Shaping a minibinder against ribonuclease VapC

VapC is a bacterial ribonuclease, the toxin of a widespread family of toxin-antitoxin systems. The site considered here was mostly helical, with a short stretch of strand and several loops around it.

The target sequence, which may be one domain of the protein: MSLLVDTSVWSLAFRRDGQQGVPEVGALRAALQGADQVFTTGLVLQEVLQGFAGPKNRDELVERLSVLAFLQPDKQDHIAAAGIRNSCRRRGVQIGTIDALLIQLCQRYDLTLLTTDQDFQAASQHVDVRLWV

The starting binder, 75 residues long: MTAEEILRRFEPIVGRIGEDGPAGEEARRRTRELMLLAFIEADDEDAERVVRFLAREARRYDRELAEVLERAVRR

This is the structural model for those sequences.
Amino acid sequence: MSLLVDTSVWSLAFRRDGQQGVPEVGALRAALQGADQVFTTGLVLQEVLQGFAGPKNRDELVERLSVLAFLQPDKQDHIAAAGIRNSCRRRGVQIGTIDALLIQLCQRYDLTLLTTDQDFQAASQHVDVRLWV
Amino acid sequence: MTAEEILRRFEPIVGRIGEDGPAGEEARRRTRELMLLAFIEADDEDAERVVRFLAREARRYDRELAEVLERAVRR
Repeated sequence: MSLLVDTSVWSLAFRRDGQQGVPEVGALRAALQGADQVFTTGLVLQEVLQGFAGPKNRDELVERLSVLAFLQPDKQDHIAAAGIRNSCRRRGVQIGTIDALLIQLCQRYDLTLLTTDQDFQAASQHVDVRLWV
Repeated sequence: MTAEEILRRFEPIVGRIGEDGPAGEEARRRTRELMLLAFIEADDEDAERVVRFLAREARRYDRELAEVLERAVRR
């Protein structure tokens, strides 16, 4: 099982007080130990870095996360993500711009999305995305 | 997870780092993922020790991978 890991899980994983009792962080650890591949995106990296308080920790985090496979959206990915977001909105589900793009990348690359954000659970009832549960 | 447990997961893949094809690609990928796991699981001092060990061992087989690992522990 290959995972696309979003901002919520990375932020918790790199905070020592954020790891306790979070199954999604446990799933990330298991994937990193095993044969499963872990992906992220530049937009997720950007969000993670924007949330960190210290500039010293940012440089270290960039170097450490840069070892992962980064998915790079193309123009068609952005077009499709807009459709995903619009479809969710018509059904009363609000997801962010980055969220819709992550769903598109999961569809394109056949990945499981690893997230703690409940908006993805709501979206999954209306769009095709596999969530780690 | 302890530093020792991470190193135990590294032992079966280290010899494959230099291989061509999918087995080598997987070994190099898993080595990079074990580095990240060390920084998630261990305190900074222990994580740095583990990653320097991974880099030293990887250098026997793939200089580029070793340099990636070394950059992750530079301060």

On the target, W10, A13, F14, L32, V38, V67 and L68 formed a nonpolar surface, bordered by polar residues including R16, Q19, R29, Q33, E60 and R64. The binder laid its second helix across this site. All structures here were predicted, and every change in binding was computed from them rather than measured. Each trial was built on and compared with the baseline, the best design up to that point.

Trial 1, E26W, was expected to hurt binding. The glutamate, in the binder's second helix, had only grazed target A35. With tryptophan the binder could not be placed reliably, so the contacts gave no explanation. The starting design remained the baseline.

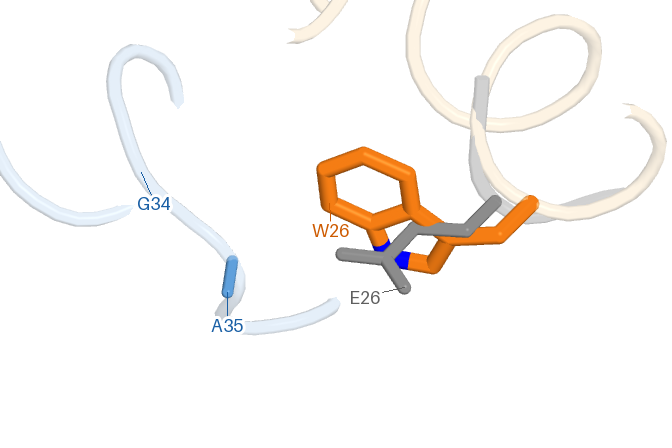
E26W laid onto the earlier design's pose near target G34 and A35, with the old side chain gray, the new one orange and target residues blue. Here and below, any dashes link polar atoms that lie close in one sampled model; a bond that most other predictions lack is treated as absent in the text.

Trial 2 made two mutations in the same helix, E33Y+L36I, which together were expected to help. Binder E33 had rested against target L32 and hydrogen-bonded to the backbone of V38. Tyrosine kept both interactions and added packing against target V38 and L68. Binder L36 had reached target W10, F14, L32, R64, L65 and L68, whereas isoleucine met L32, V67 and L68. Isoleucine branches closer to the backbone and may have fitted this surface better, although this trial alone could not divide the credit. Elsewhere, binder R30 gained a hydrogen bond to the backbone of target Q33, while binder M1, R9 and R29 lost some packing. Both mutations entered the baseline.

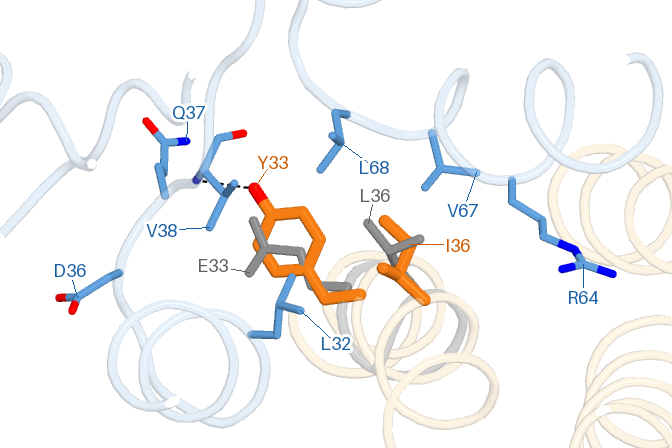
E33Y+L36I with target L32, V38, R64, V67 and L68.

In trial 3, R75K was expected to make little difference. Neither arginine nor lysine made a lasting target contact from the binder's C-terminus, and the positive charge was conserved. The mutation was not kept.

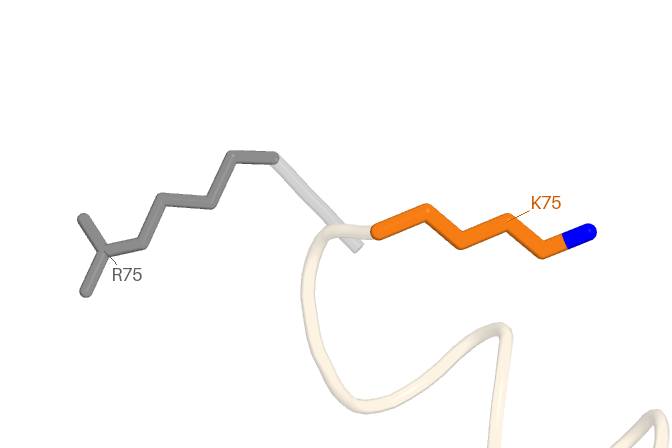
R75K, with the old binder laid onto the new pose and no target residue near enough to draw.

Trial 4, I40Y+E48H, was expected to hurt badly. Binder I40, late in the second helix, had packed against target A13 and R29, with a hydrogen bond from its backbone to Q19. Tyrosine retained only the A13 contact, perhaps because its ring was too large to sit as closely. In the third helix, binder E48 had been near the like charge of target E60, and histidine made no steady contact. The losses at position 40 seemed the likelier cause, but neither mutation was tested alone.

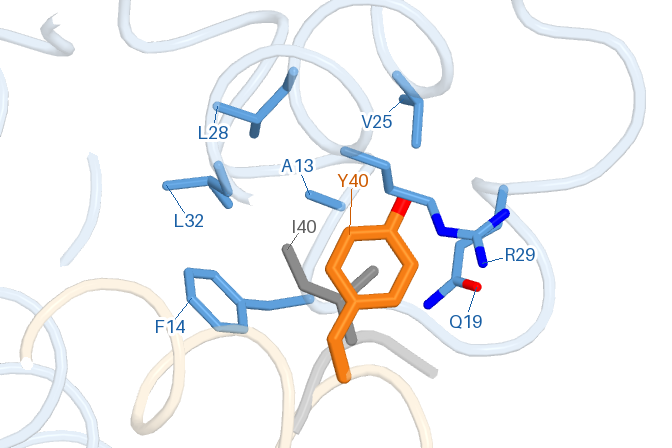
I40Y with target A13, F14, Q19 and R29.

With I40V, trial 5 was expected to leave binding about the same. Valine kept the contact with target A13 and the backbone hydrogen bond to Q19, and touched target F14 in place of R29. A smaller branched side chain apparently served as well, and the baseline kept isoleucine.

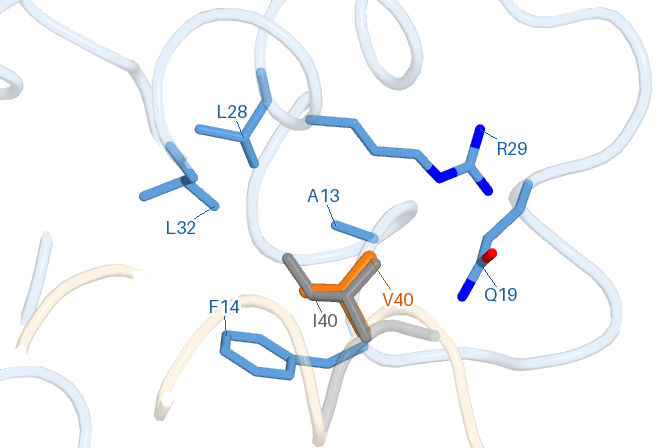
I40V with target A13, F14, Q19 and R29.

L34P, in trial 6, was expected to hurt severely. Neither side chain had a steady target contact, but proline lacks the amide hydrogen that a helix needs and probably distorted the second helix. Consistent with that, neighboring contacts shifted: binder L37 lost target L32, binder I36 reached target W10, and binder R32 bonded to the backbone of target V67.

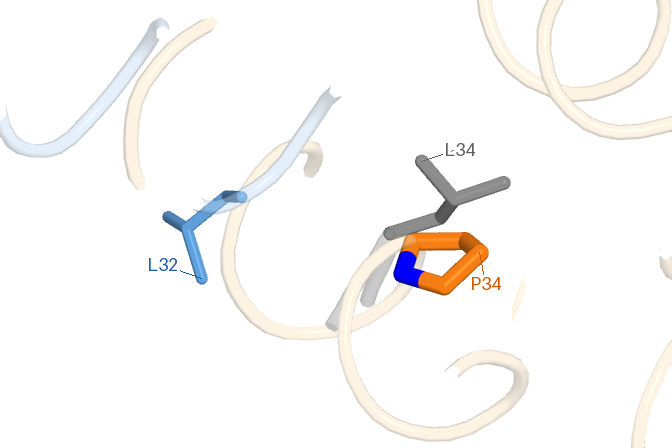
L34P near target L32.

Trial 7 introduced L37V, which was expected to hurt. From the second helix, leucine had spanned target R29, L32 and Q33. Valine held the last two but was apparently too short to reach the arginine. A new contact between binder I40 and target F14 did not make up the difference.

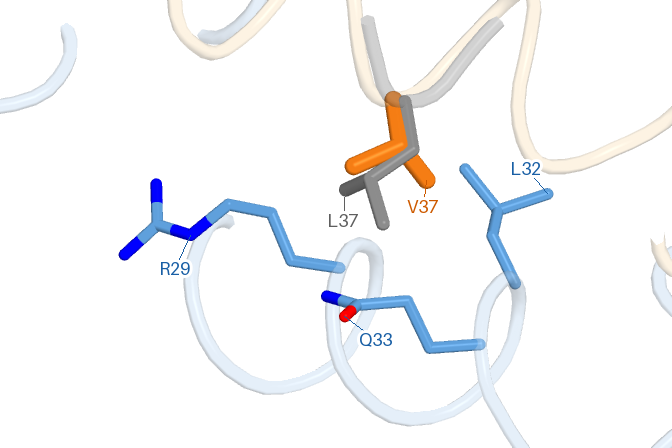
L37V with target R29, L32 and Q33.

In trial 8, I36R was expected to hurt greatly. Isoleucine had sat among target L32, V67 and L68, and the arginine variant had no dependable bound arrangement. The cost of burying a long, charged side chain among nonpolar ones was a plausible reason.

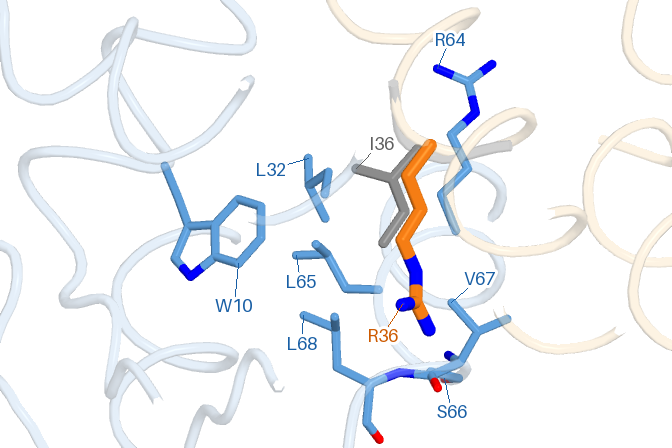
I36R laid onto the earlier design's pose, with target W10, L32, R64, V67 and L68.

Trial 9, I36W, was also expected to hurt greatly. Tryptophan is largely nonpolar, yet when it replaced the isoleucine against target L32, V67 and L68, the binder's placement became uncertain. This suggested that size and shape mattered here as well as hydrophobicity.

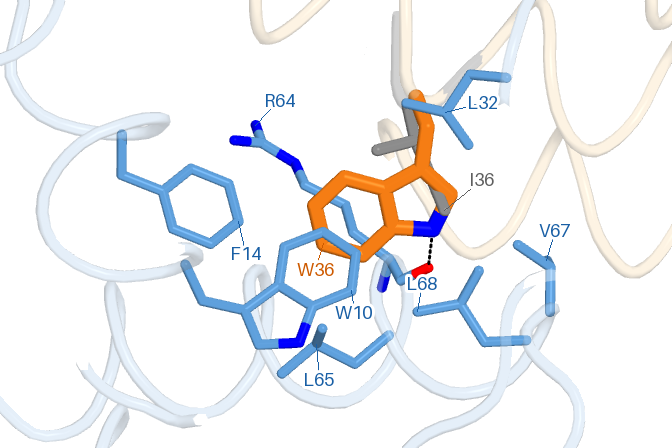
I36W with target W10, F14, L32, V67 and L68.

L37I was expected to hurt in trial 10. Like valine, isoleucine kept target L32 and Q33 but lost target R29. Since leucine and isoleucine are isomers, the difference probably lay in shape, with leucine's more distant branch placing its bulk within reach of the arginine.

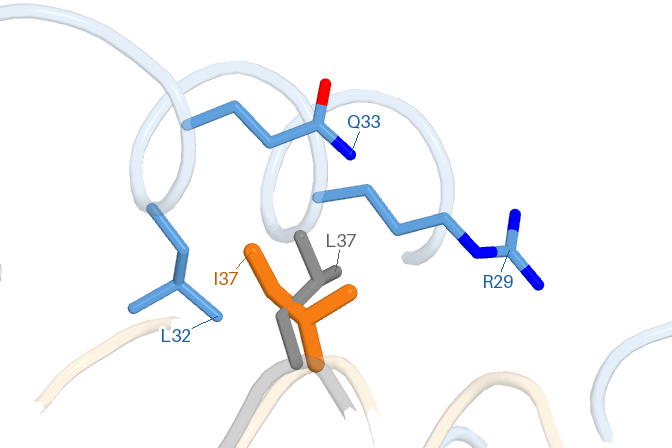
L37I with target R29, L32 and Q33.

Trial 11 combined I36Y+A42Q and was expected to hurt badly. Binder I36 had packed against target L32, V67 and L68, while binder A42, in the loop after the second helix, had bonded through its backbone to target R16. No trustworthy complex emerged for the variant. A bulky ring at position 36 recalled the tryptophan result, though the glutamine could have contributed.

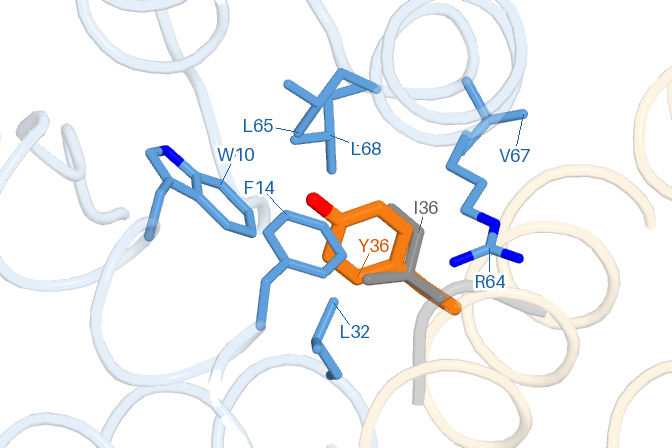
I36Y with target W10, F14, L32, V67 and L68.

Trial 12, Y33E, was expected to be roughly neutral. Glutamate gave up the ring's packing against target V38 and L68 but kept the L32 contact and the hydrogen bond to the V38 backbone. Several peripheral contacts returned to their starting pattern. Because this variant differed from the start only by L36I, it pointed to isoleucine as the main source of the gain in trial 2. Tyrosine stayed in the baseline.

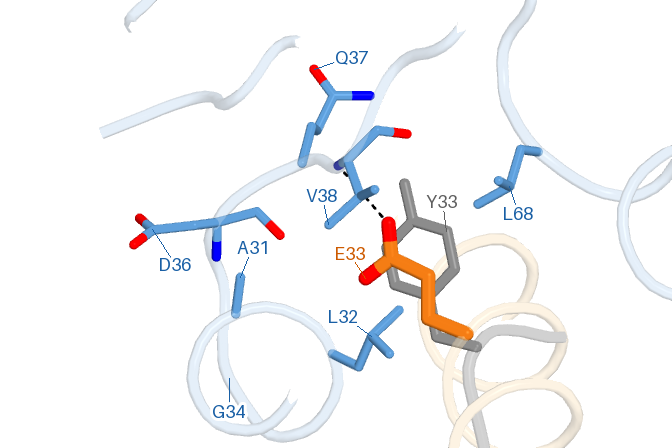
Y33E with target L32, Q37, V38 and L68.

In trial 13, A42L was expected to help greatly. Leucine made the same backbone hydrogen bond to target R16 as alanine had. Farther away, binder M1 and R9 regained packing against target Q33, as did binder R29 against target Q37. Leucine may have steadied the loop or adjusted how the binder sat, but its own contacts did not explain so large a gain. This variant became the baseline.

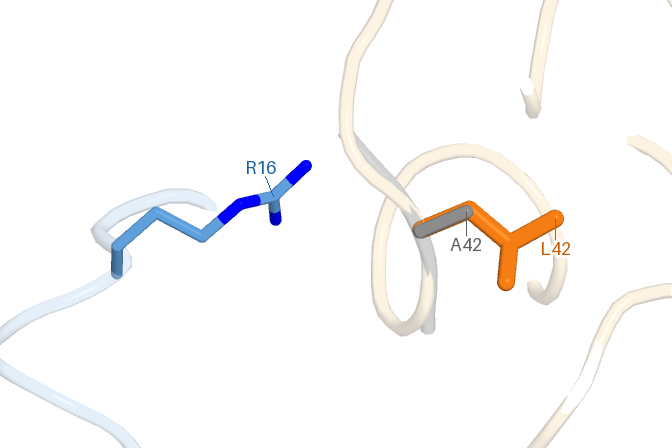
A42L beside target R16.

R9S, in trial 14, was expected to have little effect. The arginine, in the first helix, had both hydrogen-bonded to and leaned against target Q33, and serine did neither. That interaction appeared dispensable, as polar contacts exposed to water often are. The baseline was unchanged.

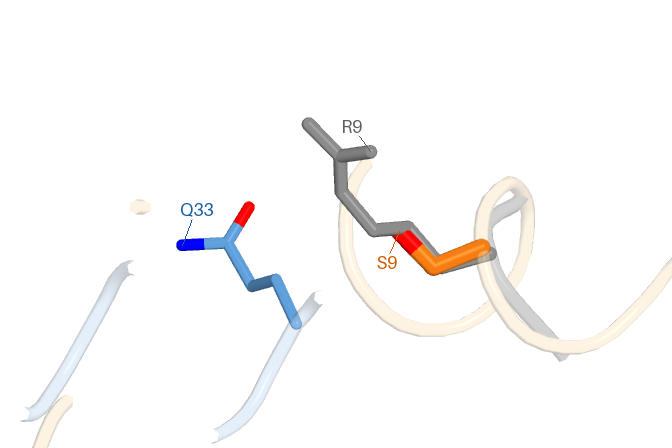
R9S near target Q33.

Trial 15, Y33L+I36L, was expected to hurt substantially. Leucine at binder position 33 touched only target L32, losing the V38 backbone hydrogen bond and the packing against V38 and L68. Leucine at position 36 extended the contacts from target V67 and L68 to include W10, F14, L32 and R64. Touching more residues there did not rescue the design, and either mutation could have contributed to the loss.

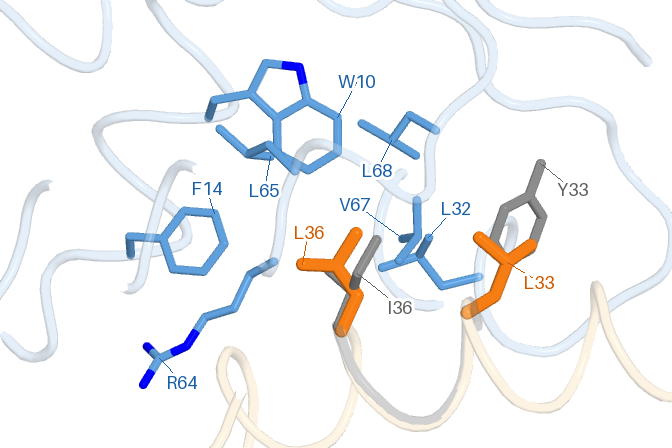
Y33L+I36L with target W10, F14, L32, R64, V67 and L68.

The pair in trial 16, R29Q+Y33V, was expected to hurt severely. Binder position 29, in the second helix, exchanged packing against target Q37 for a hydrogen bond to the backbone of target V67. Valine at position 33 kept only target L32. Binder L37 also lost target R29, and the backbone of binder A72 bonded to target R64. The binder may have shifted without its hold on target V38, although the two mutations were not separated.

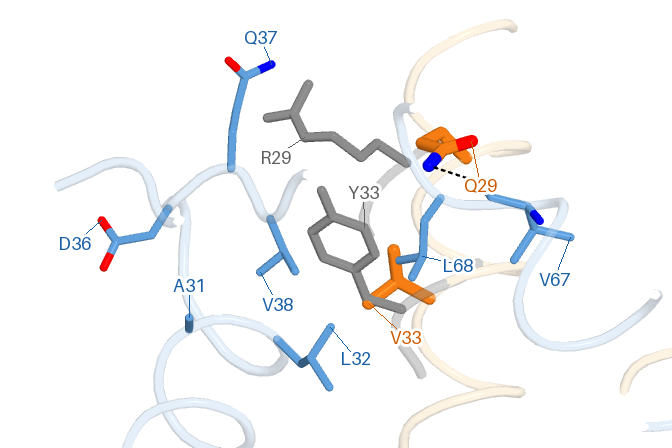
R29Q+Y33V with target L32, Q37, V38, V67 and L68.

In trial 17, F39E was expected to hurt. The phenylalanine, in the second helix, had lain against target R64 and bonded through its backbone to target R16. Glutamate packed against target F14 and R64 and formed a salt bridge with the latter, but it lost the R16 bond and approached the negative charge of target E60. Those costs, with the loss of the ring, may have outweighed the salt bridge.

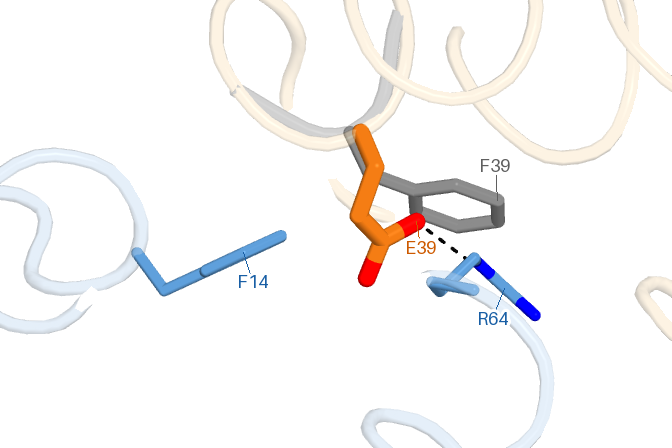
F39E with target F14 and R64.

Trial 18 brought R32I+Y33W, expected to hurt badly. Isoleucine at binder position 32, in the second helix, touched target V67 as arginine had. Tryptophan preserved tyrosine's packing against target L32, V38 and L68 but not its hydrogen bond, and binder M35 and I36 both lost target V67. The missing V38 bond was again a suspect, again alongside a second mutation.

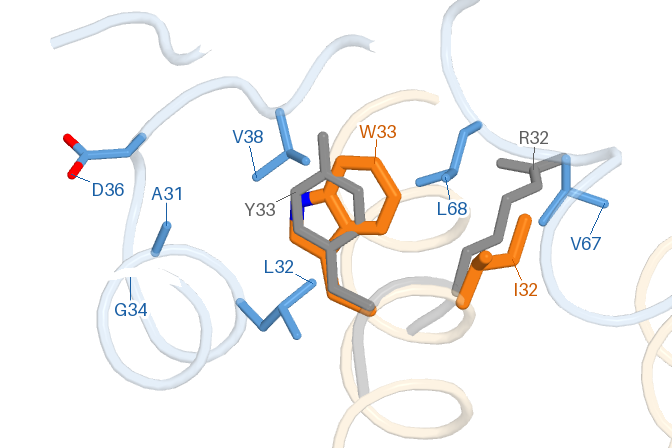
R32I+Y33W with target L32, V38, V67 and L68.

R30N, in trial 19, was expected to help. In the baseline, this second-helix arginine only brushed target Q33 and G34, and asparagine brushed G34 alone. Such faint contacts did not explain the gain, though a shorter, neutral side chain may have been easier to accommodate at the rim. The mutation was kept.

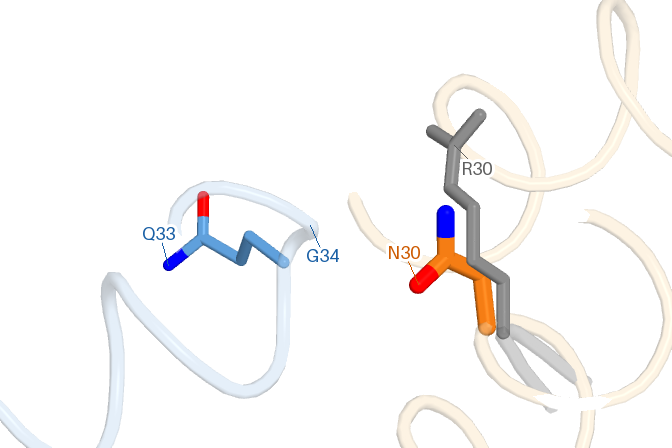
R30N near target Q33 and G34.

The best design overall carried R30N+E33Y+L36I+A42L. Its interface was predicted with confidence, and it was expected to bind far better than the start.

Its sequence: MTAEEILRRFEPIVGRIGEDGPAGEEARRNTRYLMILAFIELDDEDAERVVRFLAREARRYDRELAEVLERAVRR

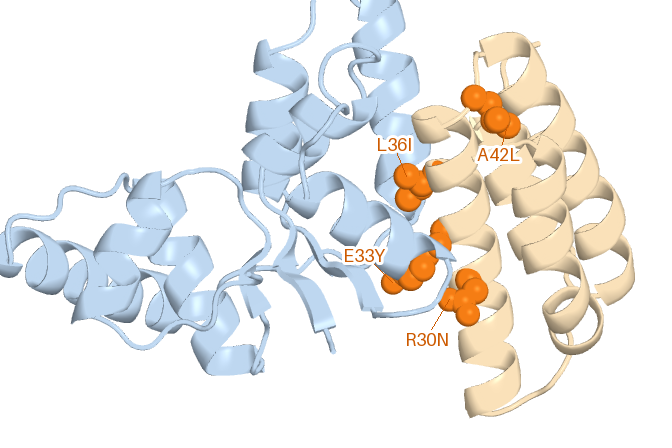
The whole final complex, with the target pale blue, the binder pale orange and the side chains that differ from the start as orange spheres.

The predictions favored an unbroken second helix presenting medium-sized nonpolar side chains to VapC. They preferred isoleucine at binder position 36, against target L32, V67 and L68, and leucine at position 37, reaching target R29. Position 40 accepted isoleucine or valine near target A13 and F14. Position 33 accepted tyrosine or glutamate, both of which hydrogen-bonded to the backbone of target V38. Toward the edges, the predictions favored phenylalanine over glutamate at position 39, against target R64, along with asparagine at 30 and, strongly, leucine at 42. Salt bridges from binder E41, D44 and R74 to target R29, R16 and E60, respectively, completed the modelled interface, but their value was untested.

The predictions disfavored proline within the binding helix, arginine or large rings at position 36, beta-branched residues at 37 and tryptophan at 26. On the less certain evidence of paired mutations, they also disfavored tyrosine at 40 and side chains at 33 that gave up the hydrogen bond to the target's backbone.